The target is a plastocyanin-like domain-containing protein from Galerina marginata: MPVRIRIHNASQGDIIQVRFSFRGHRETYSVYPGQTLQRVRVISGTWTTLSFKRRNYNWSSQRFFFTSDGQYINATNYA

The starting binder is a nanobody: QVQLQESGGGLVQAGGSLRLSCAASGRTFSINAMGWFRQAPGKEREFVAAIQLIDGNTNYADSVKGRFTISRDNAKNTVYLQMNSLKPEDTAVYYCAAAVATGGGGDVDYWGQGTQVTVSS

Predicted starting complex, target first:
Amino acid sequence: MPVRIRIHNASQGDIIQVRFSFRGHRETYSVYPGQTLQRVRVISGTWTTLSFKRRNYNWSSQRFFFTSDGQYINATNYA
Amino acid sequence: QVQLQESGGGLVQAGGSLRLSCAASGRTFSINAMGWFRQAPGKEREFVAAIQLIDGNTNYADSVKGRFTISRDNAKNTVYLQMNSLKPEDTAVYYCAAAVATGGGGDVDYWGQGTQVTVSS
Repeated sequence: MPVRIRIHNASQGDIIQVRFSFRGHRETYSVYPGQTLQRVRVISGTWTTLSFKRRNYNWSSQRFFFTSDGQYINATNYA
Repeated sequence: QVQLQESGGGLVQAGGSLRLSCAASGRTFSINAMGWFRQAPGKEREFVAAIQLIDGNTNYADSVKGRFTISRDNAKNTVYLQMNSLKPEDTAVYYCAAAVATGGGGDVDYWGQGTQVTVSS
């Protein structure tokens, strides 16, 4: 069952890319400085890997367990 | 290469409190999230709570929101579950889980042995 989450970039100047698998496909989103993406669809009820990247850095992977709509992720903490 | 050890389970009266601990050892630098699950006899294991170790972001099952609190002590590689206002339906074996993202696929979950929590009416 998918849920919709919010992803924010609190950085002053870095675009943060967010990547994850959804229904067998690789999804990639760009979050601009100060932007919050609303209603990003993710799989709920299982450990889910999200990967984060700023320019000039490697991808950083993190495990999340989503259960409800509206959960908030500050991508800056993971990129 | 991660070992998880739960402690703090036991018998408690309804309305009471317990605090569970889960200490992680081994290659703990690779753990990015920890959580608690529980399994009552004859039922499927269910999610209770999880915490992101880098920033403390938390998530809870609806059935425990407002009663249970997950927290972490990164210096000790330990997570806690404070369980308040316990009900008989909270009776279960509680398992600690640790989630590792490998960066290249093949993500790994680790599980503790479980600790029994029994809530009497």

The site centres on the target's S61 to T67 stretch, flanked by its W47 and Y78. The nanobody's CDR3 gathers around target R63, CDR1 meets target Q62, and CDR2 reaches target T67, N77 and Y78. Framework residues F37 and F47 both lie against target F65.

All structures and binding effects described here come from computation, and none has been measured at the bench. Numbering runs sequentially along each chain rather than by an antibody scheme, and residues belong to the nanobody unless marked as the target's.

What happens when A50L, I54E and A101Y are made together? In CDR2, A50 grazes target W47 and F65 while I54 rests on target Y78; in CDR3, A101 lies along target S61, Q62 and R63. Computed binding drops sharply, and no reliable pose emerges. Crowding at either alanine or a charge beside an aromatic ring could be responsible, but the effects cannot be separated. The starting sequence remains the working design.

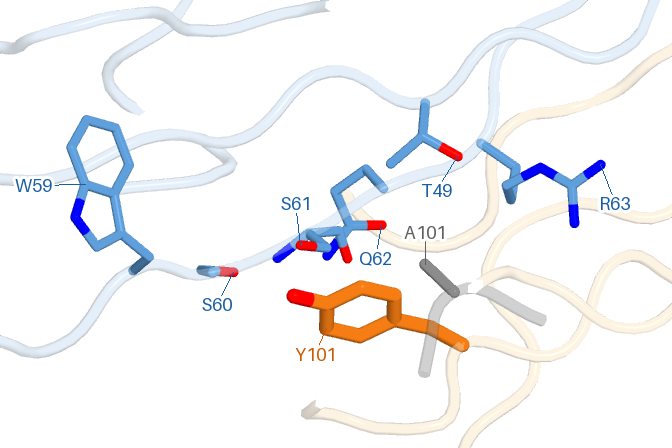
A101Y is overlaid on the earlier pose near target S61, Q62 and R63, with the old side chain gray, the new one orange and target residues blue. Here and below, any dashes link polar atoms that lie close in one sampled model; the text counts only contacts that most of the models share.

How does D109W fare, replacing a CDR3 aspartate that forms a salt bridge with target R63? It is predicted to be strongly deleterious, leaving the binding mode uncertain. Tryptophan can stack against arginine, but here that probably cannot replace the charge pairing.

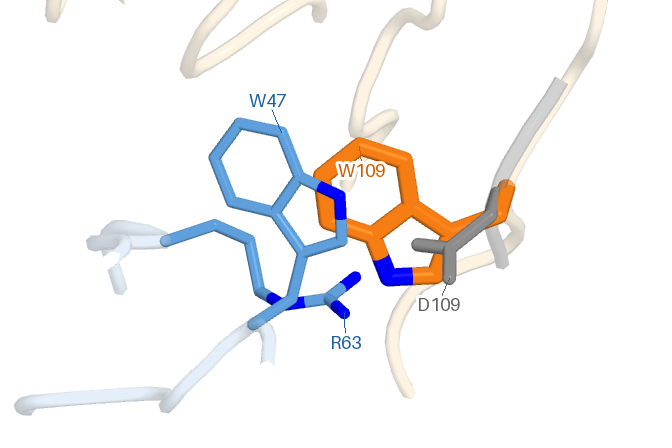
D109W is overlaid on the earlier pose beside target W47 and R63.

What about Q52L in CDR2? The glutamine hydrogen-bonds to the backbone of target R63 and leans on target F64. The modelled interaction gets stronger, and Q52L enters the working design. Leucine nestles among target Q62, F64 and Y78, while N32 gains hydrogen bonds to target Q62 and A101 loses touch with it. A nonpolar side chain between the aromatic rings seems worth more than the old hydrogen bond.

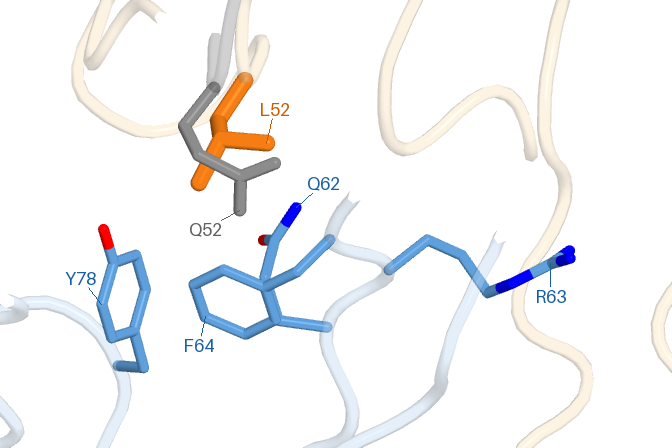
Q52L is shown with target Q62, R63, F64 and Y78.

What does G103R do to a CDR3 position that only brushes target S61? It is expected to hurt and is set aside. The arginine finds no lasting partner, so in this setting it may restrict the loop without giving anything back.

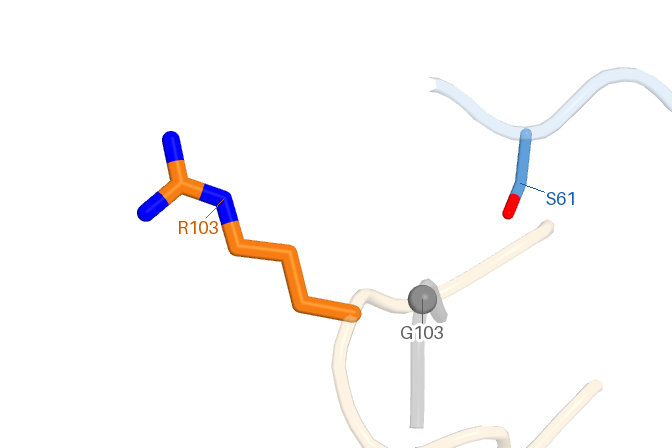
G103R is shown near target S61.

How do L52V, G103W and D107N work in combination? L52 sits among target Q62, F64 and Y78, G103 skims target S61, and CDR3's D107 has a salt bridge to target R63 and a hydrogen bond to target T49. Predicted binding falls steeply, with no dependable pose. Lost charge, reduced packing and new bulk in the loop are all plausible causes.

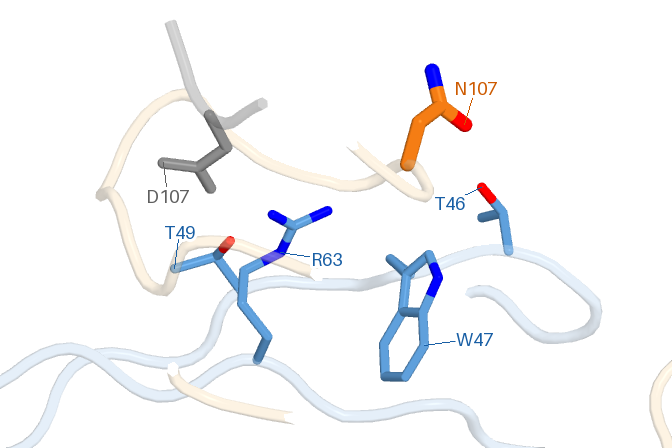
D107N is overlaid on the earlier pose near target W47, T49 and R63.

What follows from V100D, at a CDR3 residue whose backbone hydrogen-bonds to target R63? The modelled interaction becomes much weaker and its geometry unclear. Another acid near arginine sounds attractive, but the original contact uses the main chain, and valine may help hold it in position.

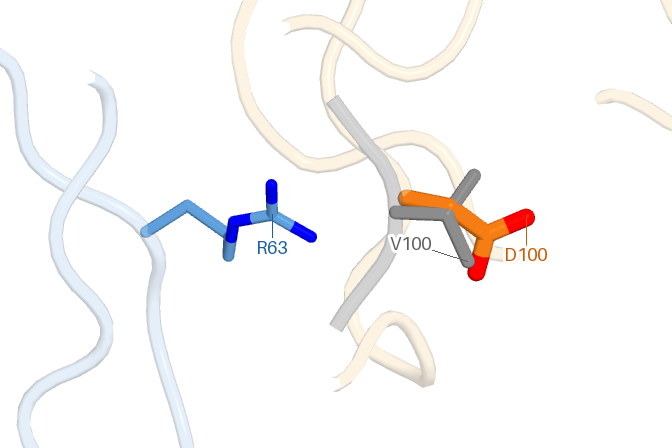
V100D is shown with target R63.

And A97F, at the base of CDR3, where alanine makes only glancing contact with target W47? This is expected to hurt badly, and the nanobody cannot be placed with confidence. There may simply be no room for a ring.

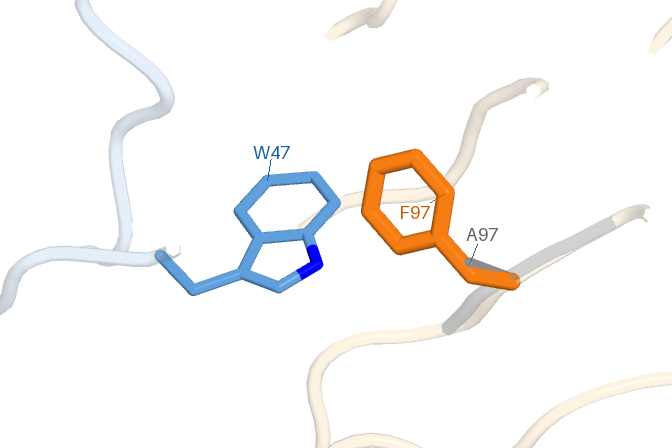
A97F is overlaid on the earlier pose beside target W47.

What is the effect of F29S, at a CDR1 position with no consistent target contact? It is predicted to be beneficial and joins the working design. Serine does not engage the target either, and N32 loses its packing against target R63, so the contacts do not explain the gain.

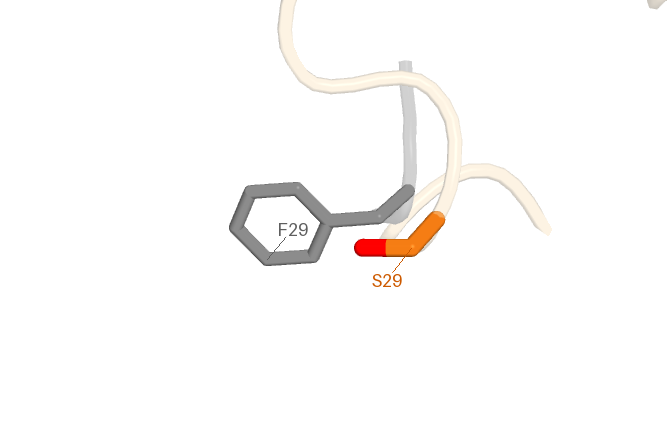
F29S is shown with no target residue close enough to draw.

What comes of combining N32H, A33V and A50P? In CDR1, N32 hydrogen-bonds with target S61, Q62 and R63, and A33 rests against target W47 and R63; A50 also meets target W47. Computed binding goes far down, and no clear pose remains. Broken hydrogen bonds, crowding at the tryptophan or backbone strain from proline could each contribute.

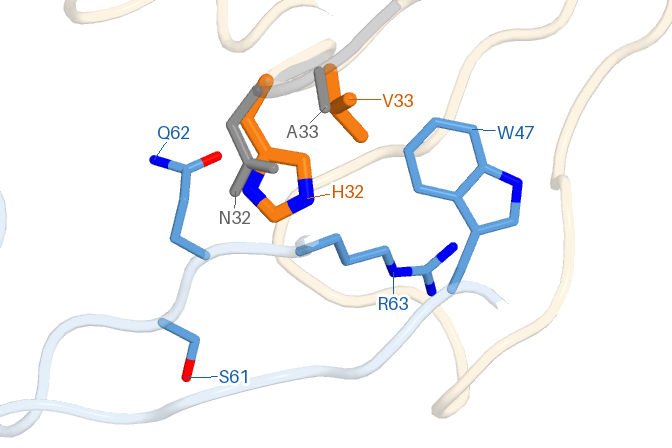
N32H and A33V are shown with target W47, S61, Q62 and R63.

How does CDR2 respond to N57L, where asparagine lightly touches target Y72 and Y78? The substitution is predicted to be neutral and is not kept. Leucine reaches target F64, Q71 and I73, and nearby T58 and Y60 gain backbone hydrogen bonds. However, A101 and D107 lose packing on target R63, and D107 loses its bond to target T49, so gains and losses may cancel.

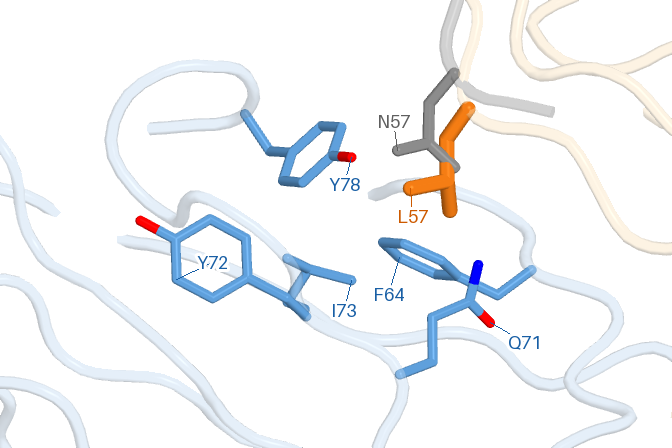
N57L is shown among target F64, Q71, Y72, I73 and Y78.

What about N59R? This CDR2 asparagine hydrogen-bonds to target T67 and Q71 and to the backbone of target F65. The prediction is strongly deleterious, without a trustworthy pose. Arginine is probably too long to reproduce those close-range bonds.

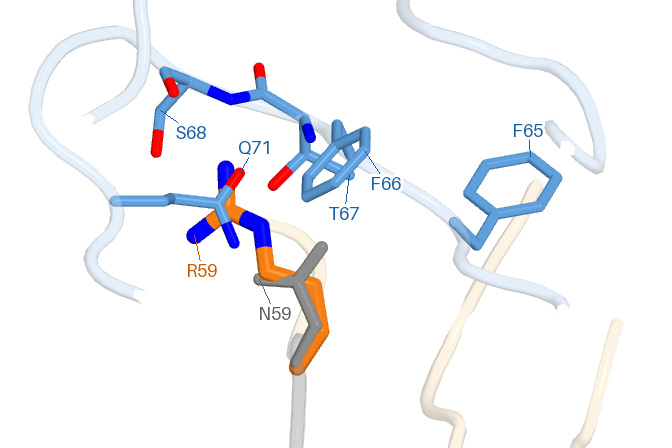
N59R is overlaid on the earlier pose near target F65, T67 and Q71.

What if N32T, N57L and G103R arrive together? N32 bonds along target S61 to R63, N57 grazes target Y72 and Y78, and G103 just reaches target S61. Computed binding goes up, and the working design takes all three. T32 retains hydrogen bonds with target Q62 and R63, L57 lies on target I73, and R103 meets target N58. T58 also gains a backbone hydrogen bond to target Q71, and N59 settles against target F65. Neither N57L nor G103R helps alone, but N32T is not tested separately, so the gain could come from threonine or from the combination.

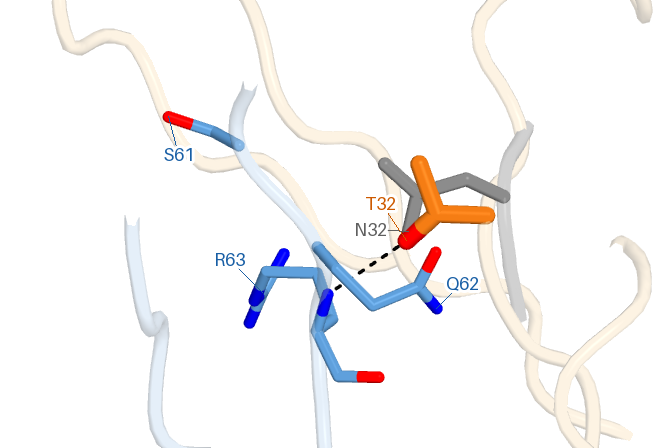
N32T is shown with target S61, Q62 and R63.

How does L57E play out, given that the leucine rests on target I73? The modelled interaction weakens greatly, and the pose becomes uncertain. Both asparagine and leucine are accommodated here, which suggests that the trouble is a charge beside a hydrophobic patch.

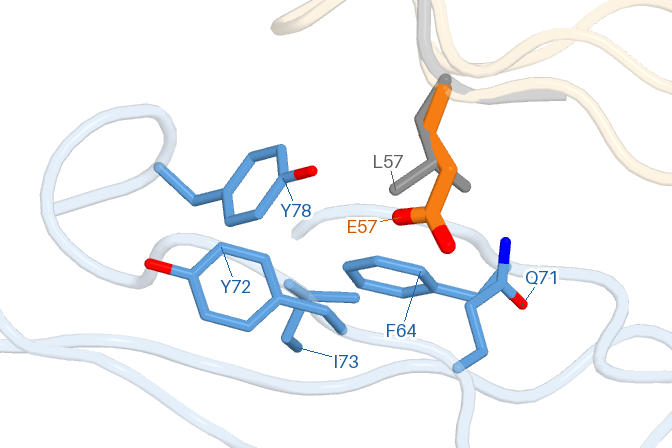
L57E is overlaid on the earlier pose near target F64, Q71 and I73.

What does L52F do in the space that leucine fills between target Q62, F64 and Y78? It is expected to hurt severely, and no convincing complex is predicted. The rigid ring is likely too large for a space that accepts glutamine and favors leucine.

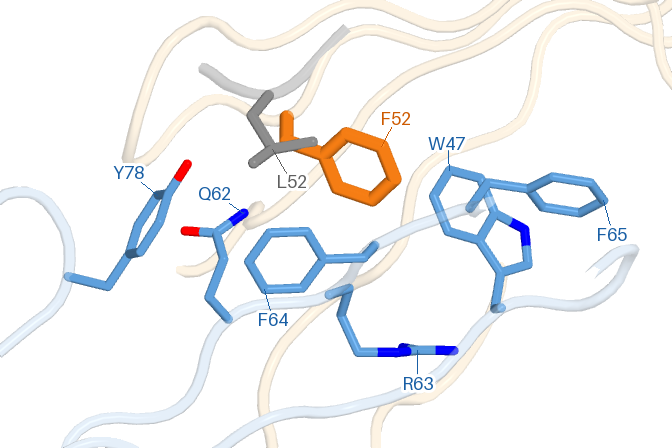
L52F is overlaid on the earlier pose among target Q62, F64 and Y78.

Does R103H matter, with the arginine lying against target N58? Computed binding stays about level, so R103 remains. Histidine makes no persistent contact, suggesting that the arginine's contact adds little.

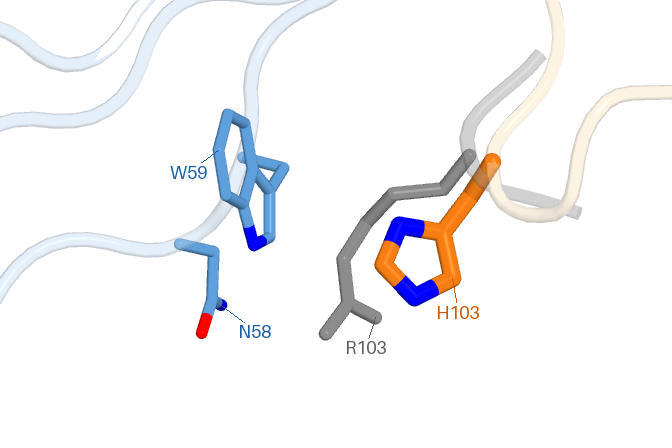
R103H is shown with target N58 and W59.

And R103S, which puts a small polar residue in place of that same neighbor of target N58? This is also predicted to be neutral and is not adopted. Serine has no stable partner, and A33 loses its packing on target R63. The working design appears fairly indifferent to the side chain at 103.

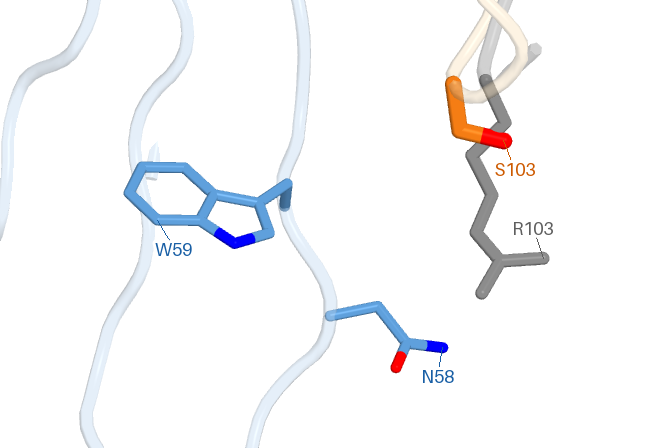
R103S is shown with target N58 and W59.

What happens with N59Y, where asparagine lies against target F65 and bonds to its backbone and to target T67 and Q71? Modelled binding is far weaker, with the pose unresolved. As with arginine, a large side chain probably cannot fit where the compact amide does.

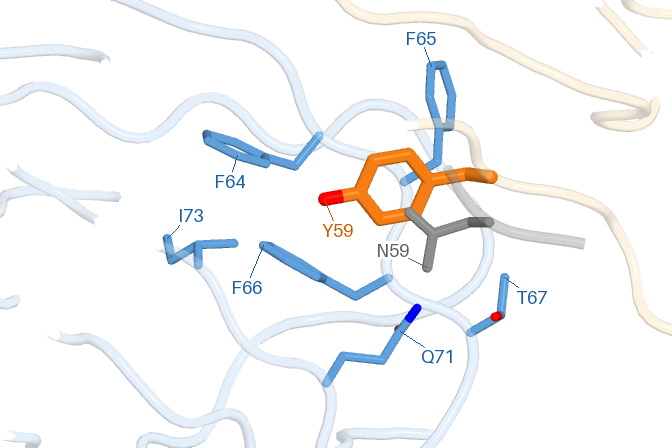
N59Y is overlaid on the earlier pose near target F65, T67 and Q71.

What does T58S change in CDR2, where the threonine's backbone hydrogen-bonds to target Q71? Predicted binding is essentially unchanged, and T58 stays. Serine only grazes target Q71, so that hydrogen bond seems to contribute little.

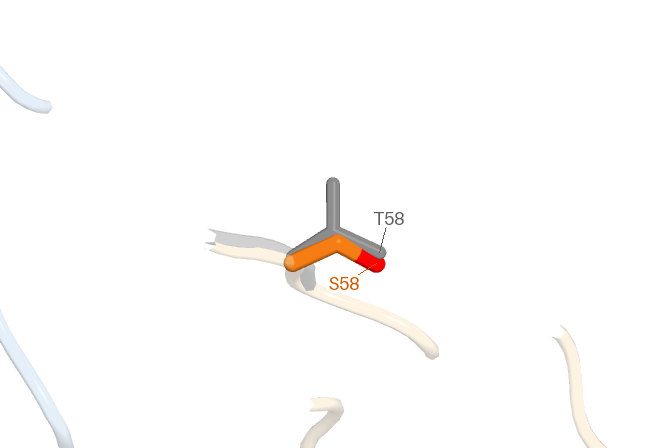
T58S is shown with no target residue close enough to draw.

The best design overall carries F29S, N32T, Q52L, N57L and G103R, and is predicted to bind far better than the start, in a confidently modelled pose: QVQLQESGGGLVQAGGSLRLSCAASGRTSSITAMGWFRQAPGKEREFVAAILLIDGLTNYADSVKGRFTISRDNAKNTVYLQMNSLKPEDTAVYYCAAAVATRGGGDVDYWGQGTQVTVSS

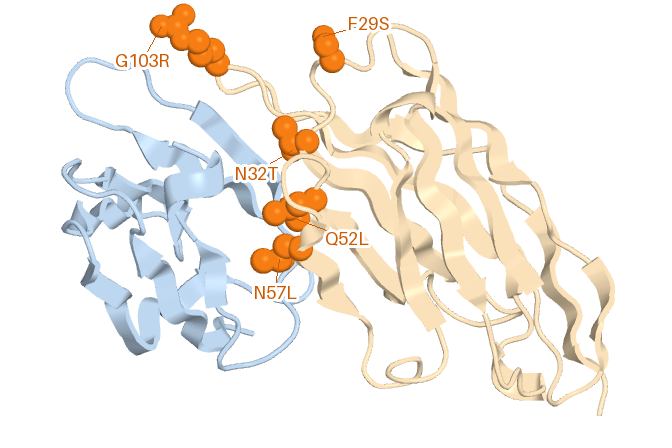
The final complex has the target in pale blue and the nanobody in pale orange, with side chains that differ from the start as orange spheres.

The predictions favor a binder that surrounds target R63, with acids at 107 and 109 and a backbone hydrogen bond from V100, while covering the neighboring aromatic surface. F37 and F47 lie on target F65, alanines at 33, 50 and 99 fit against target W47, and I54 and D55 engage target Y78. Position 52 does best with leucine, a medium-sized nonpolar residue between target F64 and Y78. Compact polar side chains suit 32 and 59, where they hydrogen-bond to the target's backbone. Positions 58 and 103 allow some variation in the final setting, and serine is preferred to phenylalanine at 29 for reasons the contacts do not reveal.

The same predictions argue against bulky residues at 52, 59 and 97, new negative charges at 57 and 100, and trading the salt bridge at 109 for a large aromatic ring.